# Side-chain changes in an antibody Fv modelled against a Vibrio Rho-binding antiterminator

The target was the Rho-binding antiterminator from Vibrio, possibly represented here by a single domain. Its site consisted of a helical face bearing both hydrophobic and acidic side chains, bordered by polar strand residues and loops.

Target sequence: MVTCSQYDYIELACLFHLPVKLTLKNGLTYSGTAMDTLRNEHQQECIVLKNEQSEHLIETNALLMMEALSSHPHFTLIKFD

Starting Fv, heavy (HC) and light (LC) variable domains: VH: QVQLVQSGAEVKKPGSSVKVSCKASGGTFSNFGISWVRQAPGQGLEWMGWITPEYDSTNYAQKFQGRVIITADESSNTAYMELNSLKSEDTAVYYCAKFDTLFDEERGPSLDMAFDIWGQGTMVTVSS VL: DIVLTQTPLSLPVSLGDQASISCRSSQSRLSSHRRRYAHWYLQKPGQSPKLLIYKVSERASGVPDRFSGSGSGTDFTLKISRVEAEDLGVYFCSQRFSTSLITFGAGTKLELK

Modelled complex:
Amino acid sequence: MVTCSQYDYIELACLFHLPVKLTLKNGLTYSGTAMDTLRNEHQQECIVLKNEQSEHLIETNALLMMEALSSHPHFTLIKFD
Amino acid sequence: QVQLVQSGAEVKKPGSSVKVSCKASGGTFSNFGISWVRQAPGQGLEWMGWITPEYDSTNYAQKFQGRVIITADESSNTAYMELNSLKSEDTAVYYCAKFDTLFDEERGPSLDMAFDIWGQGTMVTVSS
Amino acid sequence: DIVLTQTPLSLPVSLGDQASISCRSSQSRLSSHRRRYAHWYLQKPGQSPKLLIYKVSERASGVPDRFSGSGSGTDFTLKISRVEAEDLGVYFCSQRFSTSLITFGAGTKLELK
């Protein structure tokens, strides 16, 4: 499950609207801009990821890793387990 | 130490816009963000939004989404808050306040969002 | 909607009294990994707010140690061990719930009896 430190990086990505690639535990990947966190209809914490085609709500507990797609001082790759 | 100095009081008519400035001295925007908070007469504090000028990233409270525009000019170390379609309910003192975006090596990124330095406030009165 | 409820709204004291102010969040504990930070501000008449306590219990620079903060989860408390005249004013708590949601309590006016 996501730790407090790992969750801080999710919120940082959203605070700065960073472009990221998310890899899920089921092998699916999503790329886009991290926009915010919110809870879905099942009260699960999600990251909102937006690209030019769509907006995705991705449950944070489904994440395997998050990769920064731009240079910045805070992280390059975060693993969630 | 960082100081925040805001533009002077304004009187506006309903339907118009106001743009309040917040000039930072004693530091650069690269190390902190600017939040905007208002206070209606006799009322509490209401968060409006913030900007992190280094990343050119803004976040707005849902209540103000579509009416507020927060910008920054790094060359002048000045942040701006523009509120459009003013109503009498927008009569308030408008504050800018800084928060740190620095990395905390012991705890990782700091997302505490405490507002440690505040501007003096700008009274905006909306009346016909 | 997430609300911060401060109690009491008015707190009359004599100088030298102990004072205690509560801040409660309406948000449930559905995400135990998310940190909950309360901050406290004092606004004296005619002045801007001033940070007193951040991250629940950390005193801001220059804040006397008669101020202390505590709490966790949804319940947070500010205590003043011995009220002085300079402590009078309105106390606000705040929390960040997301990148687009920061909320302040309605304030507690600390005033002389």
């Amino acid at each position: 499950m996501v730790t407090c430190s790992q969750y801080d990086y999710i919120e940082l990505a959203c605070l700065f609207h960073l472009p990221v690639k998310l890899t899920l535990k089921n092998g699916l990947t999503y790329s886009g801009t991290a926009m915010d966190t919110l809870r879905n209809e099942h009260q699960q914490e999600c990251i909102v990821l937006k690209n030019e085609q769509s907006e995705h709500l991705i449950e944070t507990n489904a994440l395997l890793m998050m990769e920064a797609l731009s240079s910045h001082p805070h992280f390059t790759l975060i693993k969630f387990d | 130490q960082v100081q925040l100095v805001q533009s002077g009081a304004e009187v506006k008519k309903p339907g118009s816009s106001v743009k309040v400035s917040c000039k930072a001295s004693g530091g650069t925007f690269s190390n902190f963000g600017i939040s905007w908070v208002r206070q209606a007469p006799g009322q509490g504090l209401e968060w409006m939004g913030w900007i992190t000028p280094e990343y050119d990233s803004t976040n707005y409270a849902q209540k103000f989404q579509g009416r507020v525009i927060i910008t920054a000019d790094e060359s002048s170390n000045t942040a701006y808050m523009e509120l459009n379609s003013l109503k009498s309910e927008d009569t308030a003192v408008y504050y800018c306040a800084k928060f740190d975006t620095l990395f905390d090596e012991e705890r990782g990124p700091s997302l505490d969002m405490a507002f440690d330095i505040w501007g003096q406030g700008t009274m905006v009165t909306v009346s016909s | 909607d997430i609300v911060l409820t401060q109690t009491p709204l008015s707190l009359p004291v004599s100088l030298g009294d102990q004072a205690s102010i509560s801040c409660r969040s309406s948000q449930s504990r559905l995400s135990s990994h998310r940190r909950r930070y309360a901050h406290w501000y004092l606004q004296k008449p005619g002045q801007s707010p001033k940070l007193l306590i951040y991250k629940v219990s950390e005193r801001a620079s220059g804040v006397p140690d008669r101020f202390s903060g505590s709490g966790s989860g949804t319940d947070f408390t500010l205590k003043i061990s011995r009220v002085e005249a300079e402590d009078l004013g309105v106390y606000f708590c705040s929390q960040r719930f997301s990148t687009s949601l920061i909320t302040f309590g309605a304030g507690t006016k600390l005033e002389l009896k």

Binder residues carry an HC or LC prefix, and unprefixed residues belong to the target. Numbering is sequential along each chain and follows no antibody scheme. All structures were predicted, and effects on binding were computed from their interfaces, not measured.

In the starting model, HC W50 and HC M113 lay against L15, while HC T52, HC Y55, HC S57 and HC T101 surrounded F16. The light chain addressed the acidic residues: LC R35 paired with D8, LC R96 with E11, and LC R34 with E11 and E45, while LC T99 and LC S100 hydrogen-bonded to D36. A script chose the changes and applied each set to the best design so far, called the incumbent.

## 1. HC R107H

HC R107H ranked about level with the starting design, which remained the incumbent. The CDR-H3 arginine had no stable target contact, and histidine only grazed V2 and C4, while LC H33 lost its contact with V2. The position appeared peripheral.

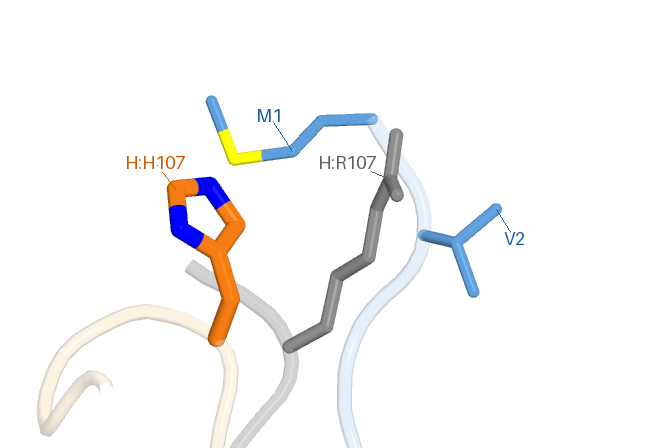
HC R107H near target M1 and V2, with the old side chain in gray, the new one in orange and target residues in blue. In every panel, a dashed line is a polar contact in that particular model; the text goes by what most predictions agree on, which may be fewer bonds.

## 2. HC N59M/LC S98D

Predicted affinity was essentially unchanged by HC N59M/LC S98D, and the pair was not kept. In CDR-H2, methionine replaced a hydrogen bond to H17 with packing. In CDR-L3, aspartate brought a negative charge close to the acidic D36. The pose shifted and HC E54 reached P73 and H74, so gains and losses may have cancelled.

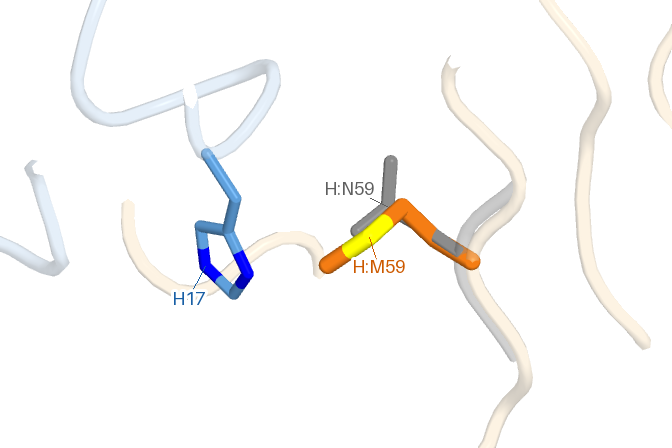
HC N59M beside target H17, with the old binder superimposed on the new pose.

## 3. HC W50F/LC R36L/LC R96D

HC W50F/LC R36L/LC R96D was a poorer predicted binder and was discarded. Beforehand, HC W50 had covered L15, LC R36 had sat near the similarly charged R39, and LC R96 had formed a salt bridge with E11. The variant could not be placed reliably, leaving its contacts unknown. Charge reversal opposite E11 was a plausible cause, but was not tested alone.

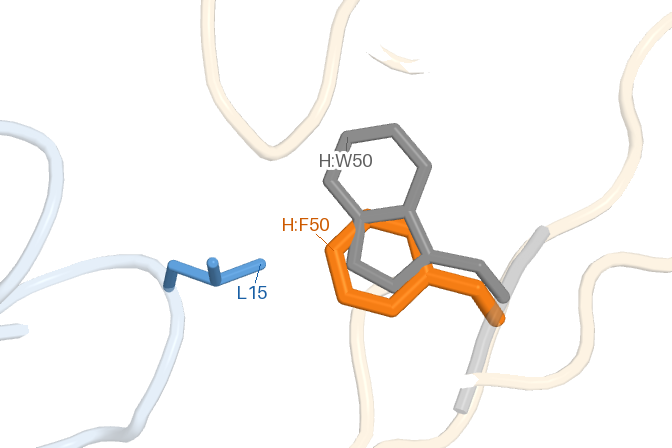
HC W50F shown with target L15.

## 4. HC T52I/LC S28A

HC T52I/LC S28A left the ranking much as it was, and the incumbent stood. Isoleucine extended the CDR-H2 contact with F16 to include L15, whereas LC position 28 engaged the target in neither form. HC F103 gained L12, but HC Y55 lost its hydrogen bond to H74 and HC P109 left Y9, possibly offsetting the extra hydrophobic contact.

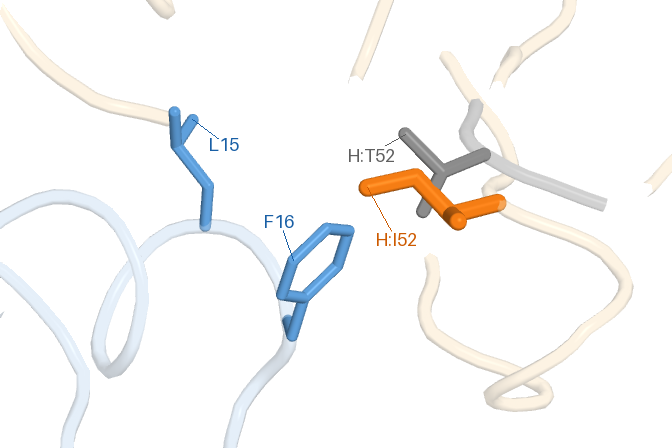
HC T52I with target L15 and F16.

## 5. HC T52N/HC N59D

With HC T52N/HC N59D, predicted affinity was lower, and neither change was retained. The original CDR-H2 residues had packed against F16 and hydrogen-bonded to H17, respectively. No dependable model of the new complex emerged. Added polarity and charge beside a hydrophobic patch may have been unfavorable, since such groups are costly to strip of water.

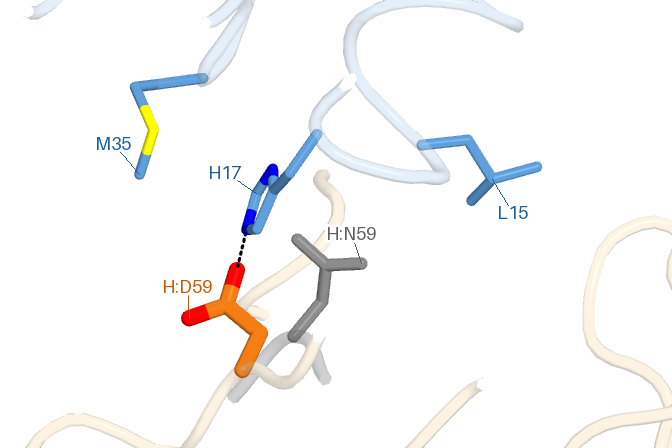
HC N59D shown with target L15, H17 and M35.

## 6. HC E105P

HC E105P ranked far better and became the incumbent. Neither glutamate nor proline at this CDR-H3 position held a steady target contact, and the only gain was a hydrogen bond from LC S98 to D36. The contacts therefore explained little of so large an effect. Proline may have restricted the loop to a useful shape, or removing a negative charge may have eased the approach to an acidic surface.

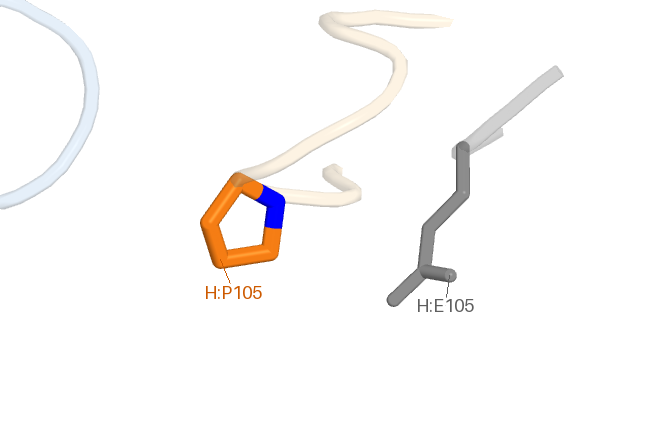
HC E105P, with the old binder superimposed on the new pose and no target residue near enough to draw.

## 7. HC T101Y/LC S32H/LC T99V

Predicted affinity was higher for HC T101Y/LC S32H/LC T99V, and all three changes were carried forward with HC E105P. In CDR-H3, tyrosine spanned L15 and F16, where threonine had reached only F16. In CDR-L1, histidine rested against M1, replacing serine's marginal contact with C4. In CDR-L3, valine kept the packing that the incumbent's threonine made with E11 and L15 and added C14 and D36. Fuller nonpolar coverage of the helix probably helped, although no single change could be credited.

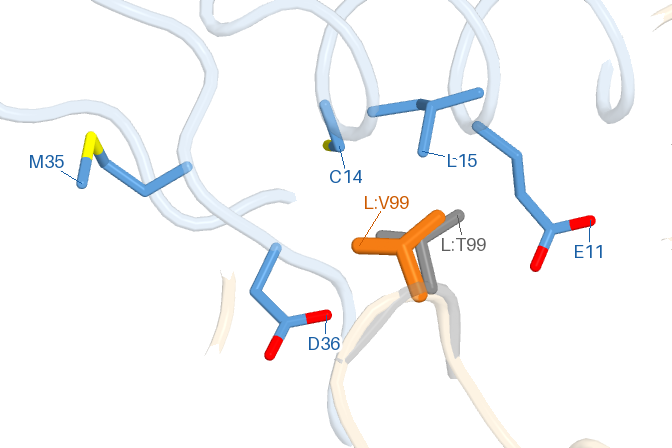
LC T99V among target E11, C14, L15, M35 and D36.

## 8. HC G108A

HC G108A was a comparable predicted binder and was not adopted. The CDR-H3 glycine had only brushed Y9; alanine contacted S5, and HC N59 gained a hydrogen bond to the L15 backbone. The loop apparently had room for a methyl group but drew no clear benefit from it.

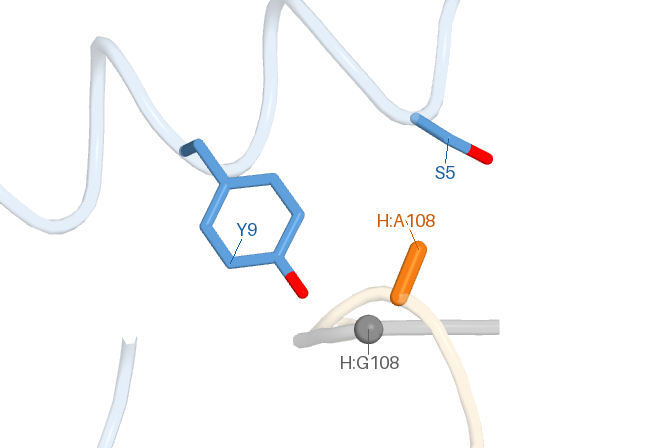
HC G108A near target S5 and Y9.

## 9. HC N59L/LC R29V/LC S98W

HC N59L/LC R29V/LC S98W ranked far worse and was set aside. Leucine lay against H17 and D36 but could not keep asparagine's hydrogen bond to H17. Valine in CDR-L1 lost arginine's backbone hydrogen bond to R39 and its packing with Q43. Tryptophan exchanged serine's hydrogen bond to D36 for contact with T37, L38 and R39, while LC R34 left Y7 and LC R35 left C4. Losing several polar contacts at once may have outweighed the new packing.

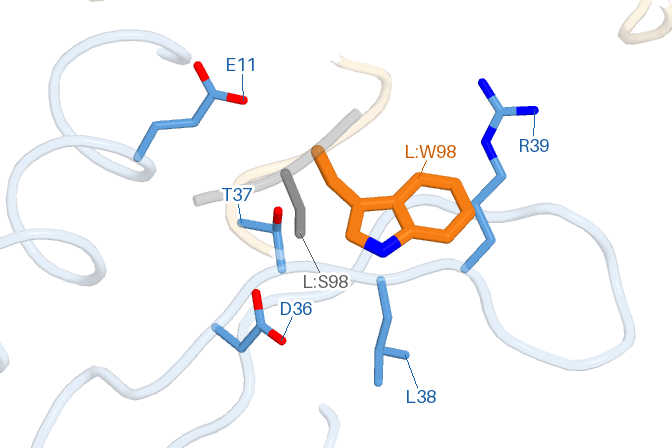
LC S98W with target E11, D36, T37, L38 and R39.

## 10. LC S100P

LC S100P alone gave a much lower predicted affinity, so serine was retained. Its hydrogen bond to D36 gave way to a glancing contact, and elsewhere HC S57 stopped packing against F16 and H17 and LC R29 left Q43. Proline has neither a hydroxyl nor a backbone NH to offer a carboxylate, and it may also have distorted CDR-L3.

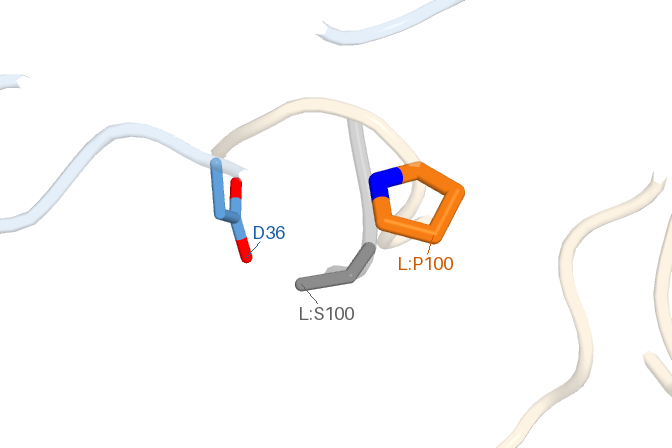
LC S100P beside target D36.

## 11. HC Y55V/LC V99I

The pair HC Y55V/LC V99I ranked worse, leaving the incumbent in place. Valine in CDR-H2 still contacted F16 but lacked tyrosine's hydrogen bond to H74. Isoleucine in CDR-L3 kept E11 and C14 but lost L15 and D36. HC T52 also left F16 and HC M113 left L15. Thinner coverage of this hydrophobic patch seemed to count for more than the polar contacts that LC R34 gained with Y7 and E45.

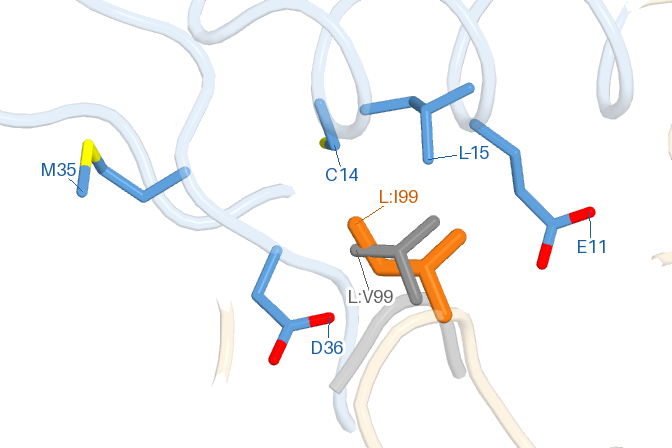
LC V99I among target E11, C14, L15, M35 and D36.

## 12. HC Y55I/LC R34M/LC V99Y

HC Y55I/LC R34M/LC V99Y was a far poorer predicted binder and was dropped. Isoleucine touched F16 and P73 without bonding to H74, and methionine lost arginine's contact with Y7. Tyrosine preserved valine's packing and added a hydrogen bond to E11 and a backbone one to D36. However, HC S57 lost H17 and HC L111 lost L12, amid gains elsewhere. Accommodating the large ring might have strained the fit, but the contacts gave no clear explanation.

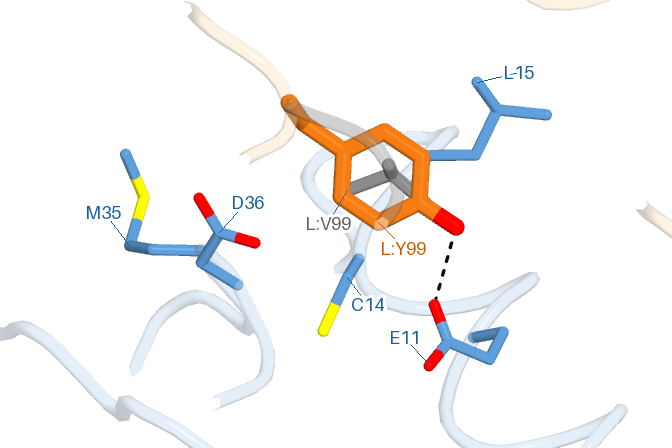
LC V99Y among target E11, C14, L15, M35 and D36.

## 13. LC S98Q

LC S98Q made no appreciable difference to predicted affinity and was not kept. Glutamine maintained the hydrogen bond to D36, packed against T37 and bonded to its backbone, while LC H32 lost M1. A longer polar side chain thus fitted along the strand, though the cost of ordering it may have absorbed any gain.

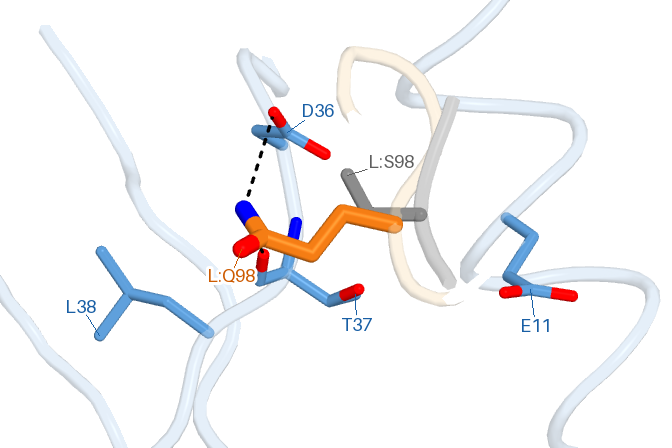
LC S98Q with target E11, D36, T37 and L38.

## 14. HC F103N/LC R34Y

HC F103N/LC R34Y ranked on a par with the incumbent and did not replace it. Phenylalanine had contacted L12 and H74, and arginine Y7; neither replacement engaged the target steadily. LC R29 traded its previous contacts for a salt bridge with E45, close to the positive R39. Either the lost packing mattered little or the rearrangement compensated for it.

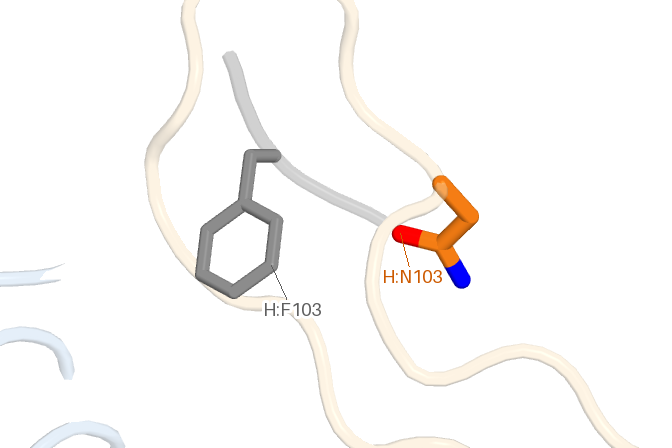
HC F103N, with the old binder superimposed on the new pose and no target residue within drawing range.

## 15. HC Y55A

Predicted affinity stayed about the same with HC Y55A, and tyrosine remained in the incumbent. Alanine lost the hydrogen bond to H74 but still touched F16, now joined by HC E54. The ring and its hydroxyl therefore looked dispensable, suggesting that the accompanying light-chain changes contributed to the losses in designs 11 and 12. A specific penalty for branched residues at HC position 55 could not be excluded.

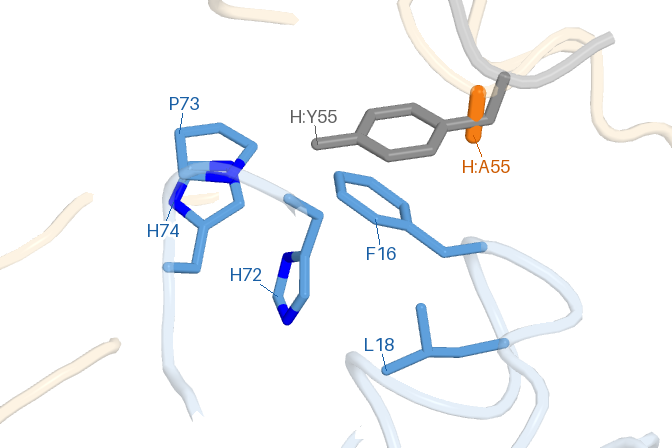
HC Y55A with target F16, L18, H72, P73 and H74.

## 16. HC P109F/HC S110P

HC P109F/HC S110P produced a better predicted binder, which became the incumbent. In CDR-H3, HC P109 had contacted D8, Y9 and L12, whereas phenylalanine lay across L12 and L15. HC position 110 had no stable contact before or after. HC L111 released E11 and L12, HC F103 exchanged H74 for D8, and the HC T58 backbone bonded to H17. An aromatic ring plausibly suited the two leucines, perhaps steadied by the adjacent proline, but the changes were not separated.

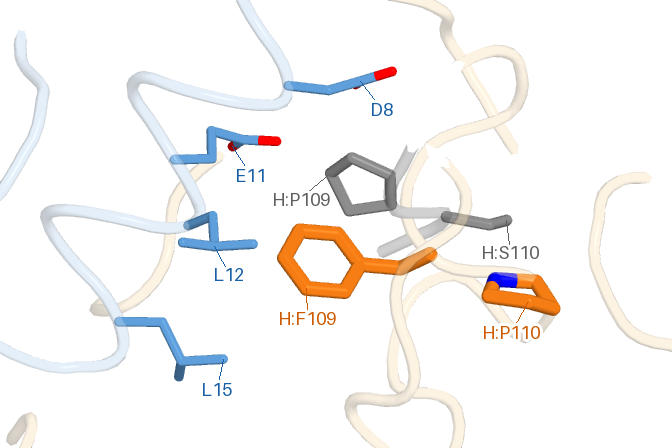
HC P109F/HC S110P with target D8, E11, L12 and L15, the old binder being superimposed on the new pose.

## 17. HC F99R/LC S31R

Predicted affinity was lower after HC F99R/LC S31R, and both changes were rejected. HC position 99 in CDR-H3 only skimmed L15 with either side chain. In CDR-L1, serine had rested against E45, whereas arginine approached the positively charged R39. Packing also shifted within CDR-H3, where HC Y101 lost L15. Repulsion from R39 or a charge near the hydrophobic patch could each have contributed.

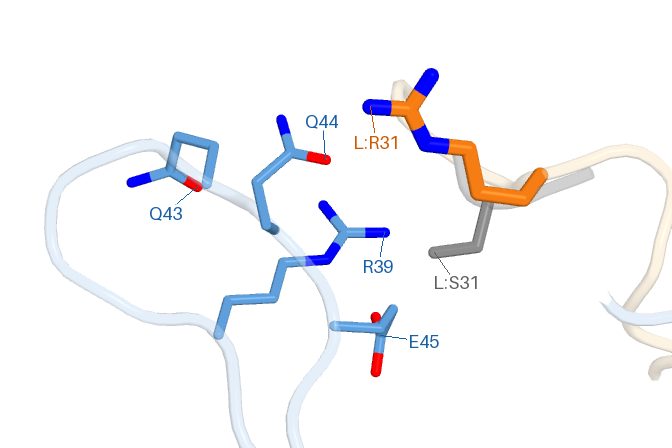
LC S31R near target R39, Q43, Q44 and E45.

## 18. HC Y55F/HC F103K/LC R96G

HC Y55F/HC F103K/LC R96G ranked far worse and was not carried forward. HC F55 kept F16 but lost L18, and lysine lay against F16 and H74 where phenylalanine had covered D8, Y9 and L12. Glycine abolished the LC R96 salt bridge with E11. The pose shifted, taking HC F109 off L12 and L15 and HC M113 off L15. Because both heavy-chain positions had tolerated other substitutions in an earlier incumbent, the salt bridge was the leading suspect, though an unproven one.

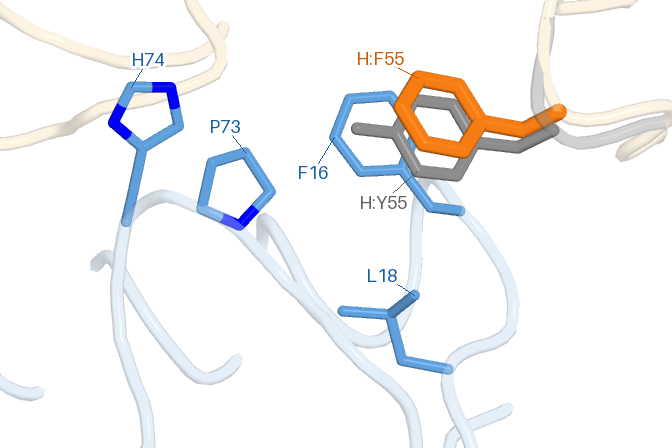
HC Y55F with target F16, L18, P73 and H74.

## Final design and target preferences

Design 16 was the best overall, ranking far better than the start with a confidently predicted interface. It carried HC T101Y/HC E105P/HC P109F/HC S110P and LC S32H/LC T99V.

Final sequences: VH: QVQLVQSGAEVKKPGSSVKVSCKASGGTFSNFGISWVRQAPGQGLEWMGWITPEYDSTNYAQKFQGRVIITADESSNTAYMELNSLKSEDTAVYYCAKFDYLFDPERGFPLDMAFDIWGQGTMVTVSS VL: DIVLTQTPLSLPVSLGDQASISCRSSQSRLSHHRRRYAHWYLQKPGQSPKLLIYKVSERASGVPDRFSGSGSGTDFTLKISRVEAEDLGVYFCSQRFSVSLITFGAGTKLELK

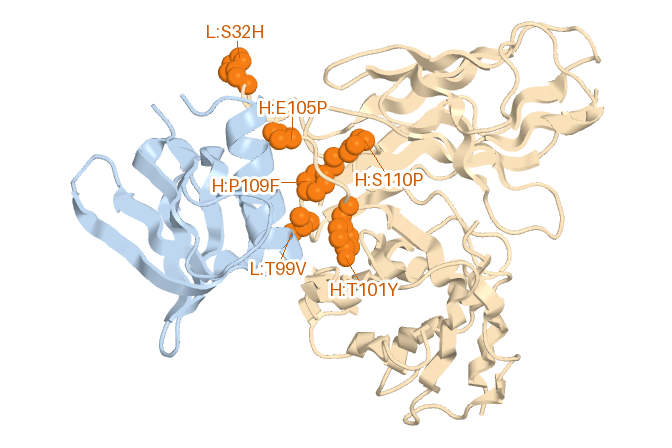
The whole final complex, with the target in pale blue, the binder in pale orange and side chains that differ from the start as orange spheres.

The predictions favored hydrophobic coverage of L12, L15 and F16, supplied by aromatic HC W50, HC Y101 and HC F109 together with HC M113 and a compact LC V99. Around this patch they favored complementary polar groups: LC R96 opposite E11, LC S100 and LC S98 as hydrogen-bond donors to D36, and CDR-H2 contacts with H17. LC R35 paired with D8 but was never varied. The only large gain came from proline at HC position 105, which made no steady target contact, so CDR-H3 shape or charge probably mattered too.

The clearest change to avoid was proline at LC position 100. On the weaker evidence of combined changes, the predictions also disfavored removing LC R96, enlarging LC V99, placing arginine near R39, adding charge beside L15 and F16, and trading several peripheral hydrogen bonds for nonpolar contact. Added contacts at HC positions 107 and 108, or from glutamine at LC position 98, were tolerated without raising predicted affinity.